# Reshaping a minibinder against Peptidase M19

Our target is a bacterial Peptidase M19: MENVQYFHDKGIRYITLTHSLSNHISDSSYDENKQWEGLSPFGQALIEEMNNVGMMIDVSHVSDDAFYQTIDLSRAPVIASHSSLRHFTPDWERNMSDEMVKAIAENGGVVQINFGSNFLINDNRVKDDSEEYIFADVADVADHIDRVVSLTSIRHVGIGSDYDGVGDTLPTGLKNASTYPNLIQELQKRGYSTSDIQLILGGNLARVWREVEEYAK

Our starting design is a 66-residue minibinder: SSEERLEEFEEISSEIIDEIEKKDPDLAEKFRELVETTVKKGDEEDLDLLFGLLINLYLQYNHIYF

Folding the sequences together gives this model.
């Protein structure tokens, strides 16, 4: 528990509860061996401590059970720092179902769309392994954004490219941060205003950060 | 005021870019150029978009996994 304040004092502003394997805090969406049926007892207590310190809670990577337990326990908005939608990638626990998107929005949180092609399209998950890798496009990113907005509102969607975690699988035209104008142009074509796009690029995340810090006061 | 907002933007963007530079110097340089260009144009809509993106990047560089 003291470690949360230590990291916050060092400038850390959000913590992801688990990663590729279930840990002493939470089950992972990547780990078939669920240990806790969600959060461990330590993980449940950690949610309150993170709220009290003003540390944003990141639910990307966690199991579905851990996600809902975190939403229920947290008194402040949470984020999914780099998750996309299961609607476009059926049966993949790593991405968020429509119901999870609605739940994080009701919490006041934000879904930060992950740009990895496997997060955006299902083609590589269903193709023969001998077939060439299929890259998503900027339009696929915008499709995920559109769906979050349709299910909830403009206030609950952002971008979380996870550049280090997805490497060479980023969409054509979004291979690095210097290509964000391509996404902006696509969103403009779809009718998003400049203020909507500002919220998507970072305004919604900044709001959650502010609200989390205000809770801790 | 527009002057206070621009000064705050320049101060915050400089801090964020310094953090980016620790891990990706080439990207930091690209953002320095983009900030300079956007400030020179003075387009408030472009400043708002760039500020949102910079905040997002700042938070990405200030997180950990447990």
């Amino acid at each position: 528990m003291e470690n949360v304040q230590y990291f916050h004092d060092k400038g850390i502003r959000y913590i992801t509860l688990t990663h590729s394997l279930s840990n002493h805090i939470s089950d992972s969406s990547y780990d078939e061996n669920k240990q806790w049926e969600g959060l461990s007892p330590f993980g449940q207590a950690l949610i309150e401590e993170m709220n009290n310190v003003g540390m944003m809670i990141d639910v990307s990577h966690v199991s579905d059970d851990a996600f809902y337990q975190t939403i229920d326990l947290s008194r402040a908005p949470v984020i999914a720092s780099h998750s996309s939608l299961r609607h476009f990638t059926p049966d993949w626990e790593r991405n968020m179902s429509d119901e999870m998107v609605k739940a994080i929005a009701e919490n006041g949180g934000v879904v930060q769309i992950n740009f990895g092609s496997n997060f955006l399209i299902n083609d590589n998950r269903v193709k023969d392994d001998s077939e060439e890798y299929i890259f998503a496009d900027v339009a696929d990113v915008a499709d995920h954004i559109d769906r979050v907005v349709s299910l909830t509102s403009i206030r609950h969607v952002g971008i979380g490219s996870d550049y280090d975690g997805v490497g060479d699988t980023l969409p054509t035209g979004l291979k690095n941060a210097s290509t964000y104008p391509n996404l902006i142009q696509e969103l403009q074509k779809r009718g998003y205003s400049t203020s909507d796009i500002q919220l998507i690029l970072g305004g919604n995340l900044a709001r959650v950060w502010r609200e989390v810090e205000e809770y801790a006061k | 005021s527009s002057e206070e907002r621009l000064e705050e933007f320049e101060e915050i963007s400089s801090e964020i870019i310094d953090e980016i530079e620790k891990k990706d110097p080439d990207l930091a340089e690209k953002f320095r150029e983009l900030v300079e260009t956007t400030v020179k144009k003075g387009d408030e809509e472009d400043l708002d978009l760039l500020f949102g993106l910079l905040i997002n990047l700042y938070l990405q560089y200030n997180h950990i996994y447990f």

Let's walk across the site. The binder's third helix lies along a largely hydrophobic surface that includes target Tyr180, Ile184, Leu201, Leu205 and Trp209. Its second helix rests against target Ala177, and its tail pairs, backbone to backbone, with the target strand running from Tyr14 to Thr16.

Every structure and binding effect here is a computed estimate, with nothing measured. Each round makes swaps in the best design so far, which we call the reference.

## Round 1: L49V+L59T+F66T

Following L49V+L59T+F66T, predicted affinity drops far below that of the start. Binder Leu49 originally nestles against target Ile184 and Leu201, Leu59 against Leu205 and Trp209, and Phe66 against Ile15 and Ile25. The variant cannot be placed reliably. Shrinking three hydrophobic anchors at once probably removes too much packing.

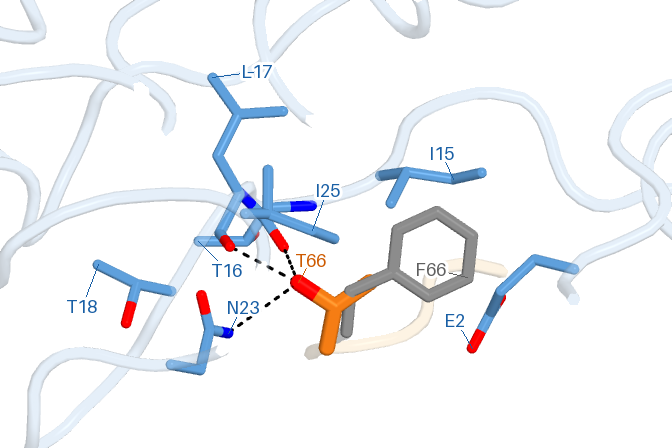
F66T near target Ile15, Leu17 and Ile25, with the old side chain gray, the new one orange and target residues blue. Dashes in these pictures mark polar contacts in a single prediction; the discussion ignores those that don't recur across predictions.

## Round 2: F31E+L59Q+Q60N

Of the reference and F31E+L59Q+Q60N, neither is predicted to bind better, so the reference stays. Binder position 31 lets go of target Ala177, and the pose shifts. Binder Gln59 loses target Met56 and Trp209 but hydrogen-bonds to Tyr14 and Ile159, which may compensate. Binder Asn60 only grazes target Ser161.

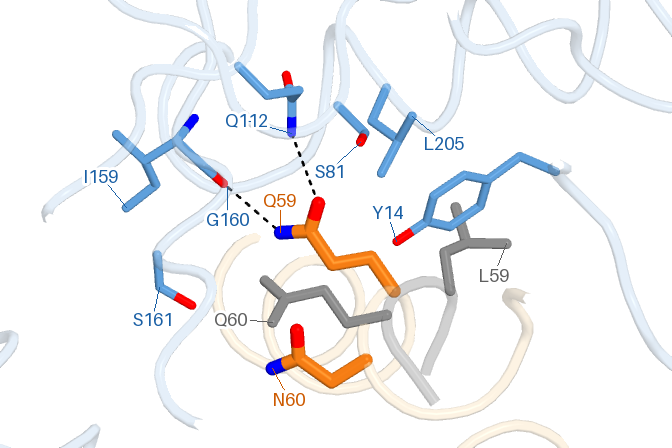
L59Q+Q60N beside target Tyr14, Ile159 and Ser161.

## Round 3: L53K+I55K+L59G

We turn to L53K+I55K+L59G, and modelled binding worsens sharply. The original residues cover target Tyr180, Ala206 and Trp209, and no dependable pose emerges without them. Lysines would bring charge onto a nonpolar surface, while glycine removes a side chain and tends to loosen helices.

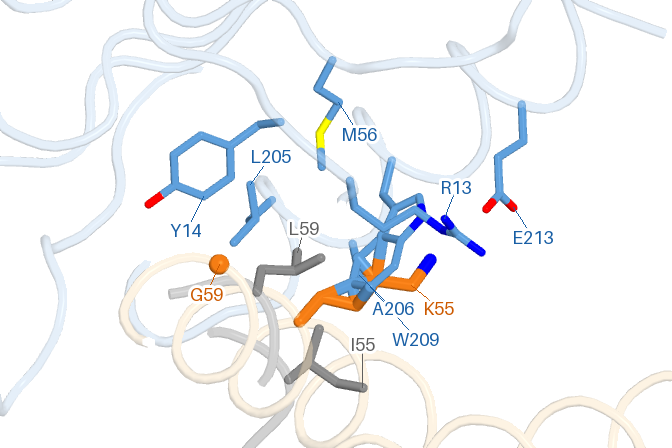
I55K+L59G near target Leu205, Ala206 and Trp209.

## Round 4: L53F+L59G+H63R

The computed verdict on L53F+L59G+H63R is weaker binding. In the reference, binder Leu53 meets target Tyr180, and both Leu59 and His63 meet target Tyr14. The variant's placement is uncertain. Glycine at 59 is again a suspect, though we cannot separate it from its companions.

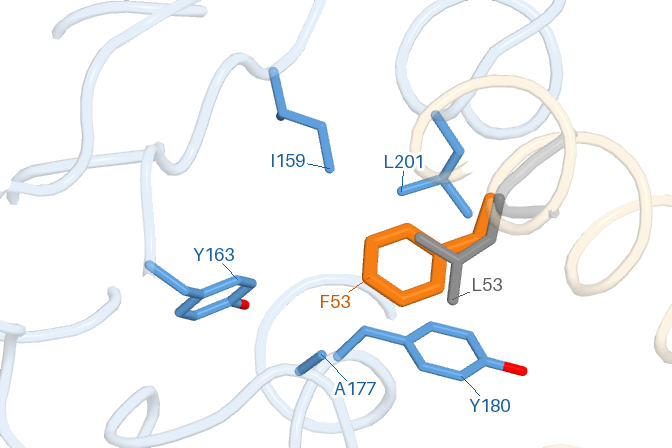
L53F near target Tyr163, Tyr180 and Leu201.

## Round 5: L27H+L53I+L59R

With L27H+L53I+L59R introduced, predicted affinity falls steeply. The three binder leucines contact target Ala177, Tyr180 and the patch around Trp209, respectively, and we have no trustworthy pose for their replacements. A charged arginine plausibly suits that patch poorly, particularly with target Arg13 nearby.

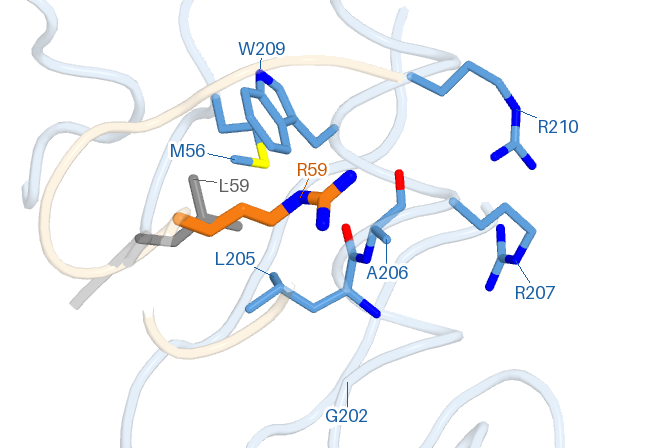
L59R, with the variant laid onto the earlier pose, near target Met56, Leu205 and Trp209.

## Round 6: G52A+I64A+Y65H

Following G52A+I64A+Y65H, predicted affinity increases, and this becomes the reference. Binder Gly52 hardly reaches target Gln198, Leu201 and Gly202, whereas alanine's methyl group settles against them. Alanine also favors a helix, so this swap is an appealing explanation, although it is not isolated.

In the binder's tail, Ala64 gives up packing with target Phe7, Ile12 and Ile15 but keeps its backbone hydrogen bonds. Binder His65 meets target Thr16 and His19, as tyrosine does.

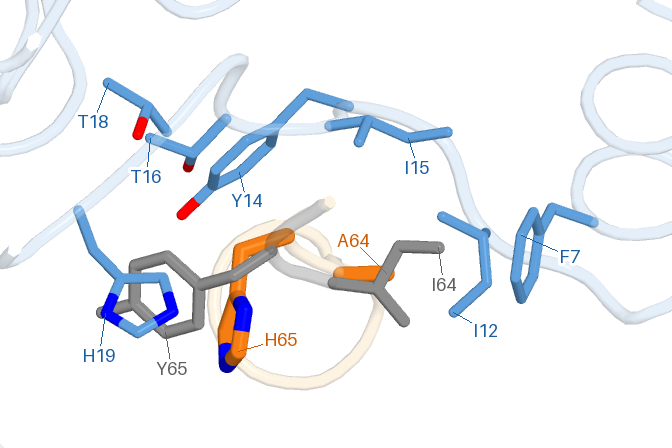
I64A+Y65H along target Tyr14, Ile15, Thr16 and His19.

## Round 7: E45T+N62W

Of the reference and E45T+N62W, the better predicted binder is the reference, by far. Binder Thr45 still touches target Thr194 but lacks glutamate's hydrogen bond to it. Binder Trp62 keeps the backbone pairing with target Arg13 and adds contact with Gly11. These modest changes don't explain so large a drop.

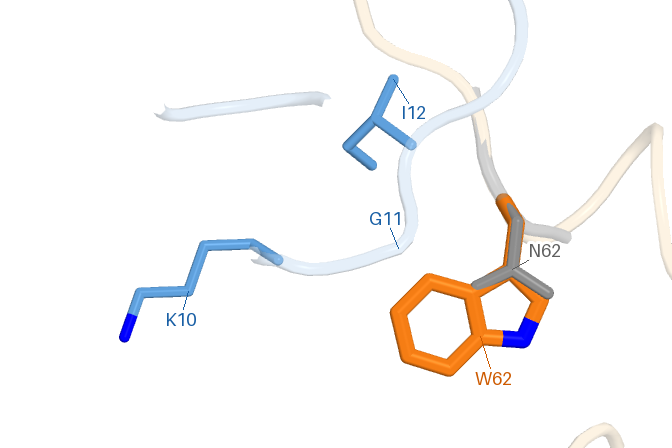
N62W beside target Lys10, Gly11 and Ile12.

## Round 8: L27I+K30E

We turn to L27I+K30E, and modelled binding improves, so both swaps carry forward. Binder position 27 moves its contact from target Ala177 to Tyr163. Position 30 trades packing against target Ser178 for a hydrogen bond to the Ala177 backbone. A carboxylate can accept a bond from a backbone amide, which lysine's side chain cannot, and that may help secure this target loop.

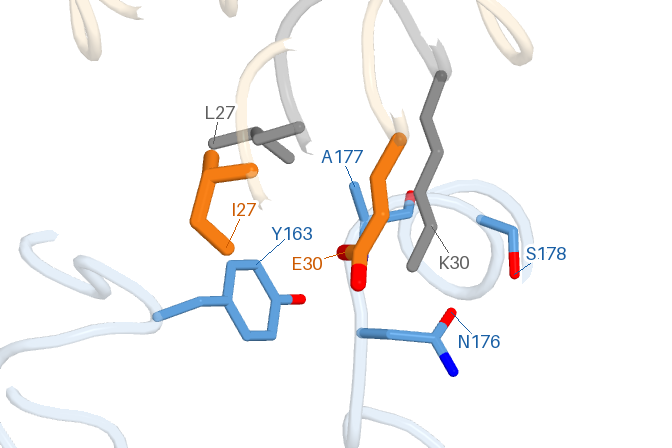
L27I+K30E near target Tyr163, Ala177 and Ser178.

## Round 9: F31M+H63I+H65Q

The computed verdict on F31M+H63I+H65Q is weaker binding. Binder Met31 keeps target Ala177 but loses Tyr180, Gln65 keeps target His19 but loses Thr16, and Ile63 still meets target Tyr14. All three swaps remove a ring, so the lost flat packing surface may add up.

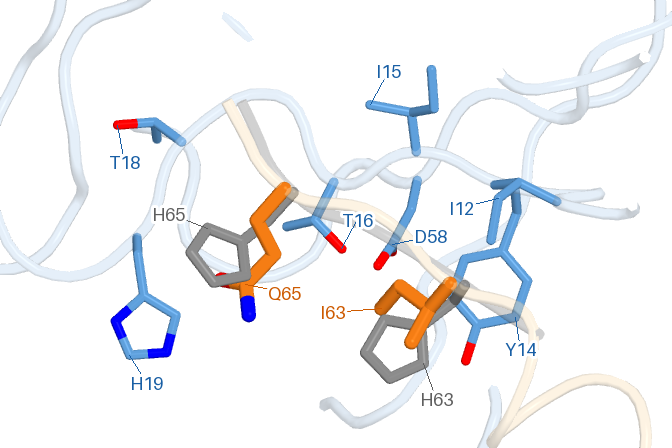
H63I+H65Q along target Tyr14, Thr16 and His19.

## Round 10: E30Y+F31T+L53Q

With E30Y+F31T+L53Q introduced, expected affinity falls a long way. Binder positions 30 and 31 both disengage, giving up the hydrogen bond and packing at target Ala177. Binder Gln53 touches target Tyr180 and now Leu201, but a polar amide probably replaces leucine poorly there.

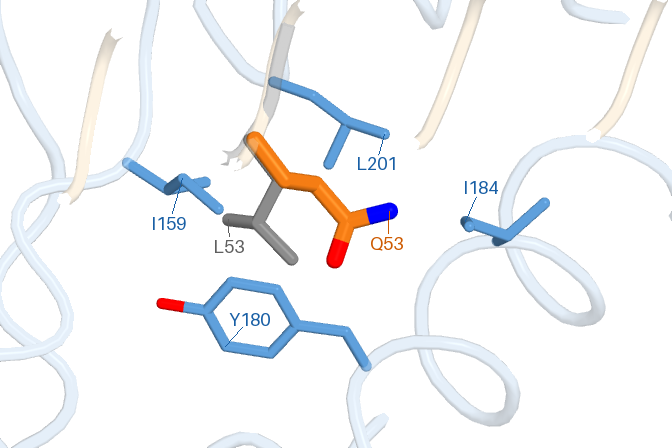
L53Q near target Tyr180, Ile184 and Leu201.

## Round 11: F31M+L49H+L53M

Following F31M+L49H+L53M, predicted affinity is maintained, and the reference stays. Binder His49 keeps leucine's partners and adds a hydrogen bond to the backbone of target Thr194. Binder Met53, flexible and nonpolar, stays on target Tyr180. Met31 only brushes target Ala177, which suggests the binder can manage without a ring at 31.

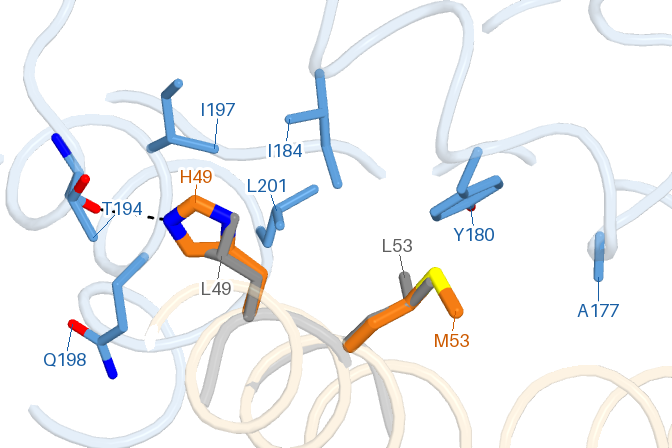
L49H+L53M near target Tyr180, Ile184, Thr194 and Leu201.

## Round 12: E45D+L59I

Between the reference and E45D+L59I, the prediction favors neither, and we keep the reference. Binder Ile59 retains target Leu205 and Trp209 while exchanging Arg13 and Met56 for Tyr14. The shorter Asp45 loses the hydrogen bond to target Thr194. That bond thus looks dispensable, which hints that the bulky tryptophan matters in round 7.

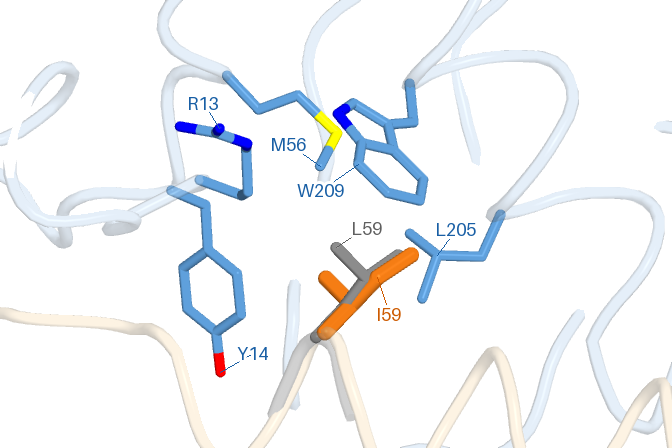
L59I among target Tyr14, Leu205 and Trp209.

## Round 13: E30L+L49N+A64D

We turn to E30L+L49N+A64D, and modelled binding worsens. Binder Leu30 cannot make glutamate's hydrogen bond to target Ala177. Binder Asn49 holds target Ile184 and Leu201 but loses Thr194, Ile197 and Gln198, while Asp64 preserves the strand pairing. Since histidine is tolerated at 49, coverage may matter more there than polarity alone.

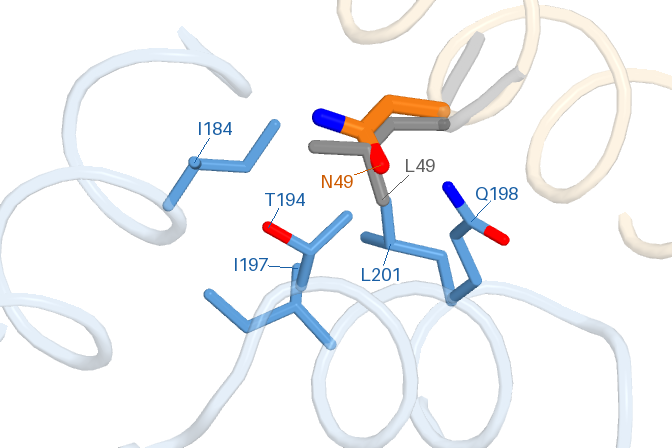
L49N near target Ile184, Ile197 and Leu201.

## Round 14: F31L+L50I+N62S

The computed verdict on F31L+L50I+N62S is stronger binding, giving us a new reference. Binder Leu31 keeps target Ala177 but releases Tyr180, Ile50 just reaches target Ile184, and Ser62 maintains the backbone bond with target Arg13.

Elsewhere, binder Glu30 gains contact with target Asn176, Leu34 with target Pro181, and Gln60 hydrogen-bonds to the backbone of target Ile159. The benefit may therefore come from better overall seating.

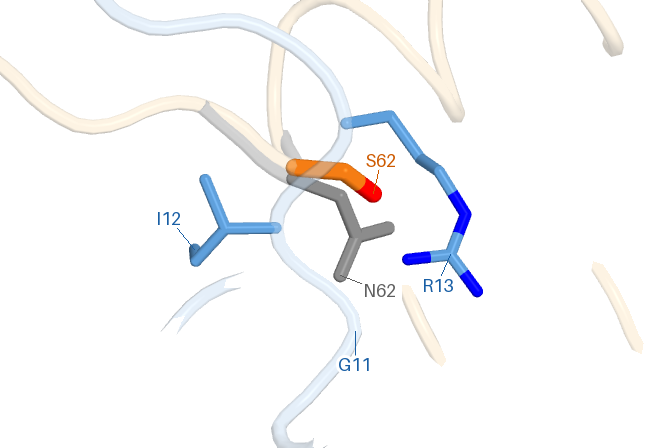
N62S beside target Gly11, Ile12 and Arg13.

## Round 15: E45D+I55V+L59I

With E45D+I55V+L59I introduced, predicted affinity holds steady, and the reference stands. Binder Asp45 again forfeits the hydrogen bond to target Thr194, and Ile59 again covers target Leu205 and Trp209. Binder position 55 merely skims target Ala206 before and after, so trimming it presumably costs little.

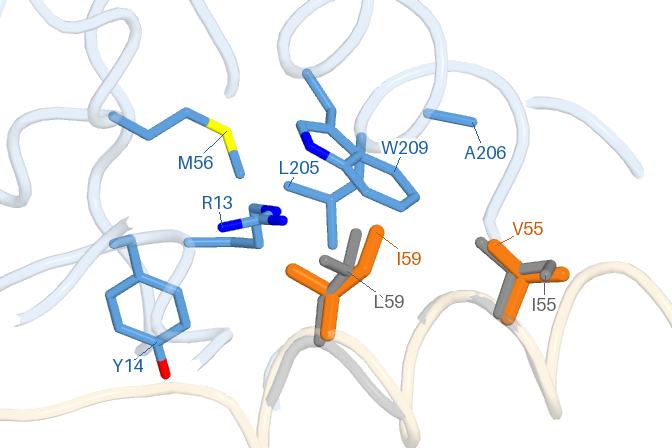
I55V+L59I near target Leu205, Ala206 and Trp209.

## Round 16: D24Y+L53I

Following D24Y+L53I, predicted affinity decreases. Binder Tyr24 makes fuller contact with target Asp164, and Ile53 adds target Leu201 to Tyr180. Yet binder Asn56 and Gln60 lose their hydrogen bonds to the target backbone at Leu201 and Ile159, respectively. Isoleucine branches close to the backbone and may nudge the helix, though the tyrosine could also be responsible.

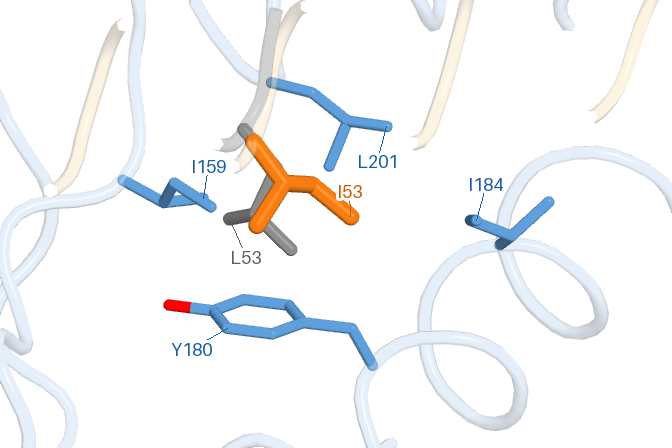
L53I among target Ile159, Tyr180 and Leu201.

## Round 17: E30R+L34K+E45Y

Of the reference and E30R+L34K+E45Y, the reference is predicted to bind far better. Binder Arg30 and Lys34 abandon the target stretch from Asn176 to Pro181, and neighboring Ile27 and Leu31 lose their packing too. Binder Tyr45 finds a hydrogen bond to target Gln188 in place of Thr194, but the second helix's lost grip seems to dominate.

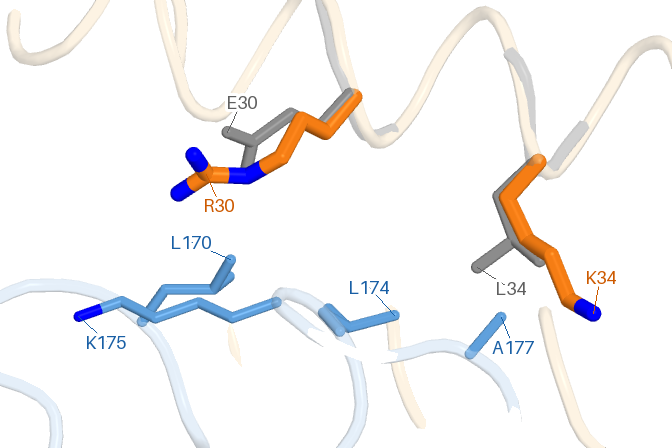
E30R+L34K, with the old binder laid onto the new pose, near target Leu174, Lys175 and Ala177.

## Round 18: L31D+L53V

We turn to L31D+L53V, and modelled binding worsens greatly. Binder Asp31 scarcely reaches target Ala177, where leucine sits snugly. Val53, like isoleucine, touches target Tyr180 and Leu201, and binder Gln60 again loses its bond to target Ile159. Glutamate at 31 is tolerated in round 2, so charge alone is a doubtful explanation, and the branching at 53 may contribute.

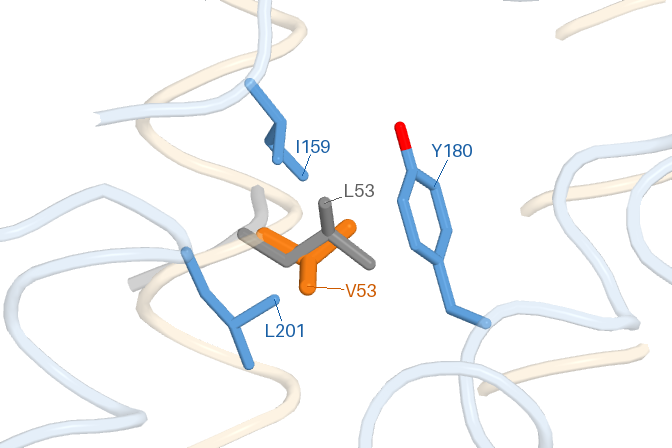
L53V among target Ile159, Tyr180 and Leu201.

## The resulting design

The best design comes from round 14 and is predicted to bind far better than the start, with a confidently modelled interface. It carries L27I+K30E+F31L+L50I+G52A+N62S+I64A+Y65H.

Here is its sequence: SSEERLEEFEEISSEIIDEIEKKDPDIAEELRELVETTVKKGDEEDLDLIFALLINLYLQYSHAHF

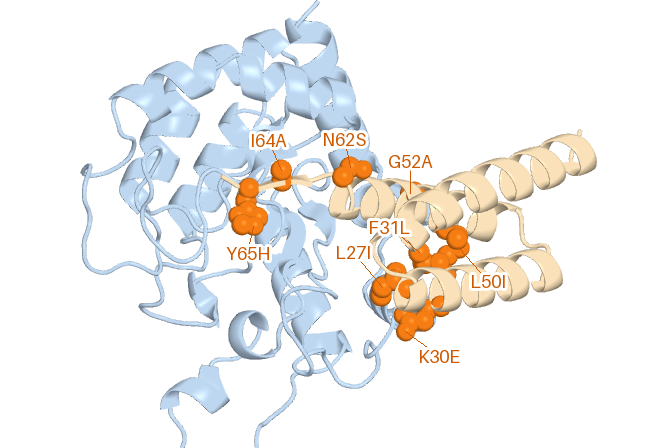
The whole final complex, with the target pale blue, the binder pale orange and side chains that differ from the start as orange spheres.

## What this target wants

Because the swaps come in groups, our lessons are inferences. On the binder's third helix, the predictions favor a fitted nonpolar face: Leu49 by target Ile184, Ala52 by Gly202, Leu53 on Tyr180, and Leu59 on Leu205 and Trp209. Histidine at 49, methionine at 53 and isoleucine or glutamine at 59 appear tolerable. Beside that face, binder Asn56 and Gln60 supply amides that bond to the target backbone.

On the binder's second helix, they favor Glu30 bonded to target Ala177, flanked by aliphatic residues at 27, 31 and 34. In its tail, they favor strand pairing, with small residues sufficing at 62 and 64, histidines at 63 and 65, and Phe66 as a hydrophobic anchor.

The predictions disfavor combinations that put glycine, threonine or arginine at binder position 59, polar or beta-branched residues at 53, or tryptophan at 62, and those that pull the second helix off the target loop.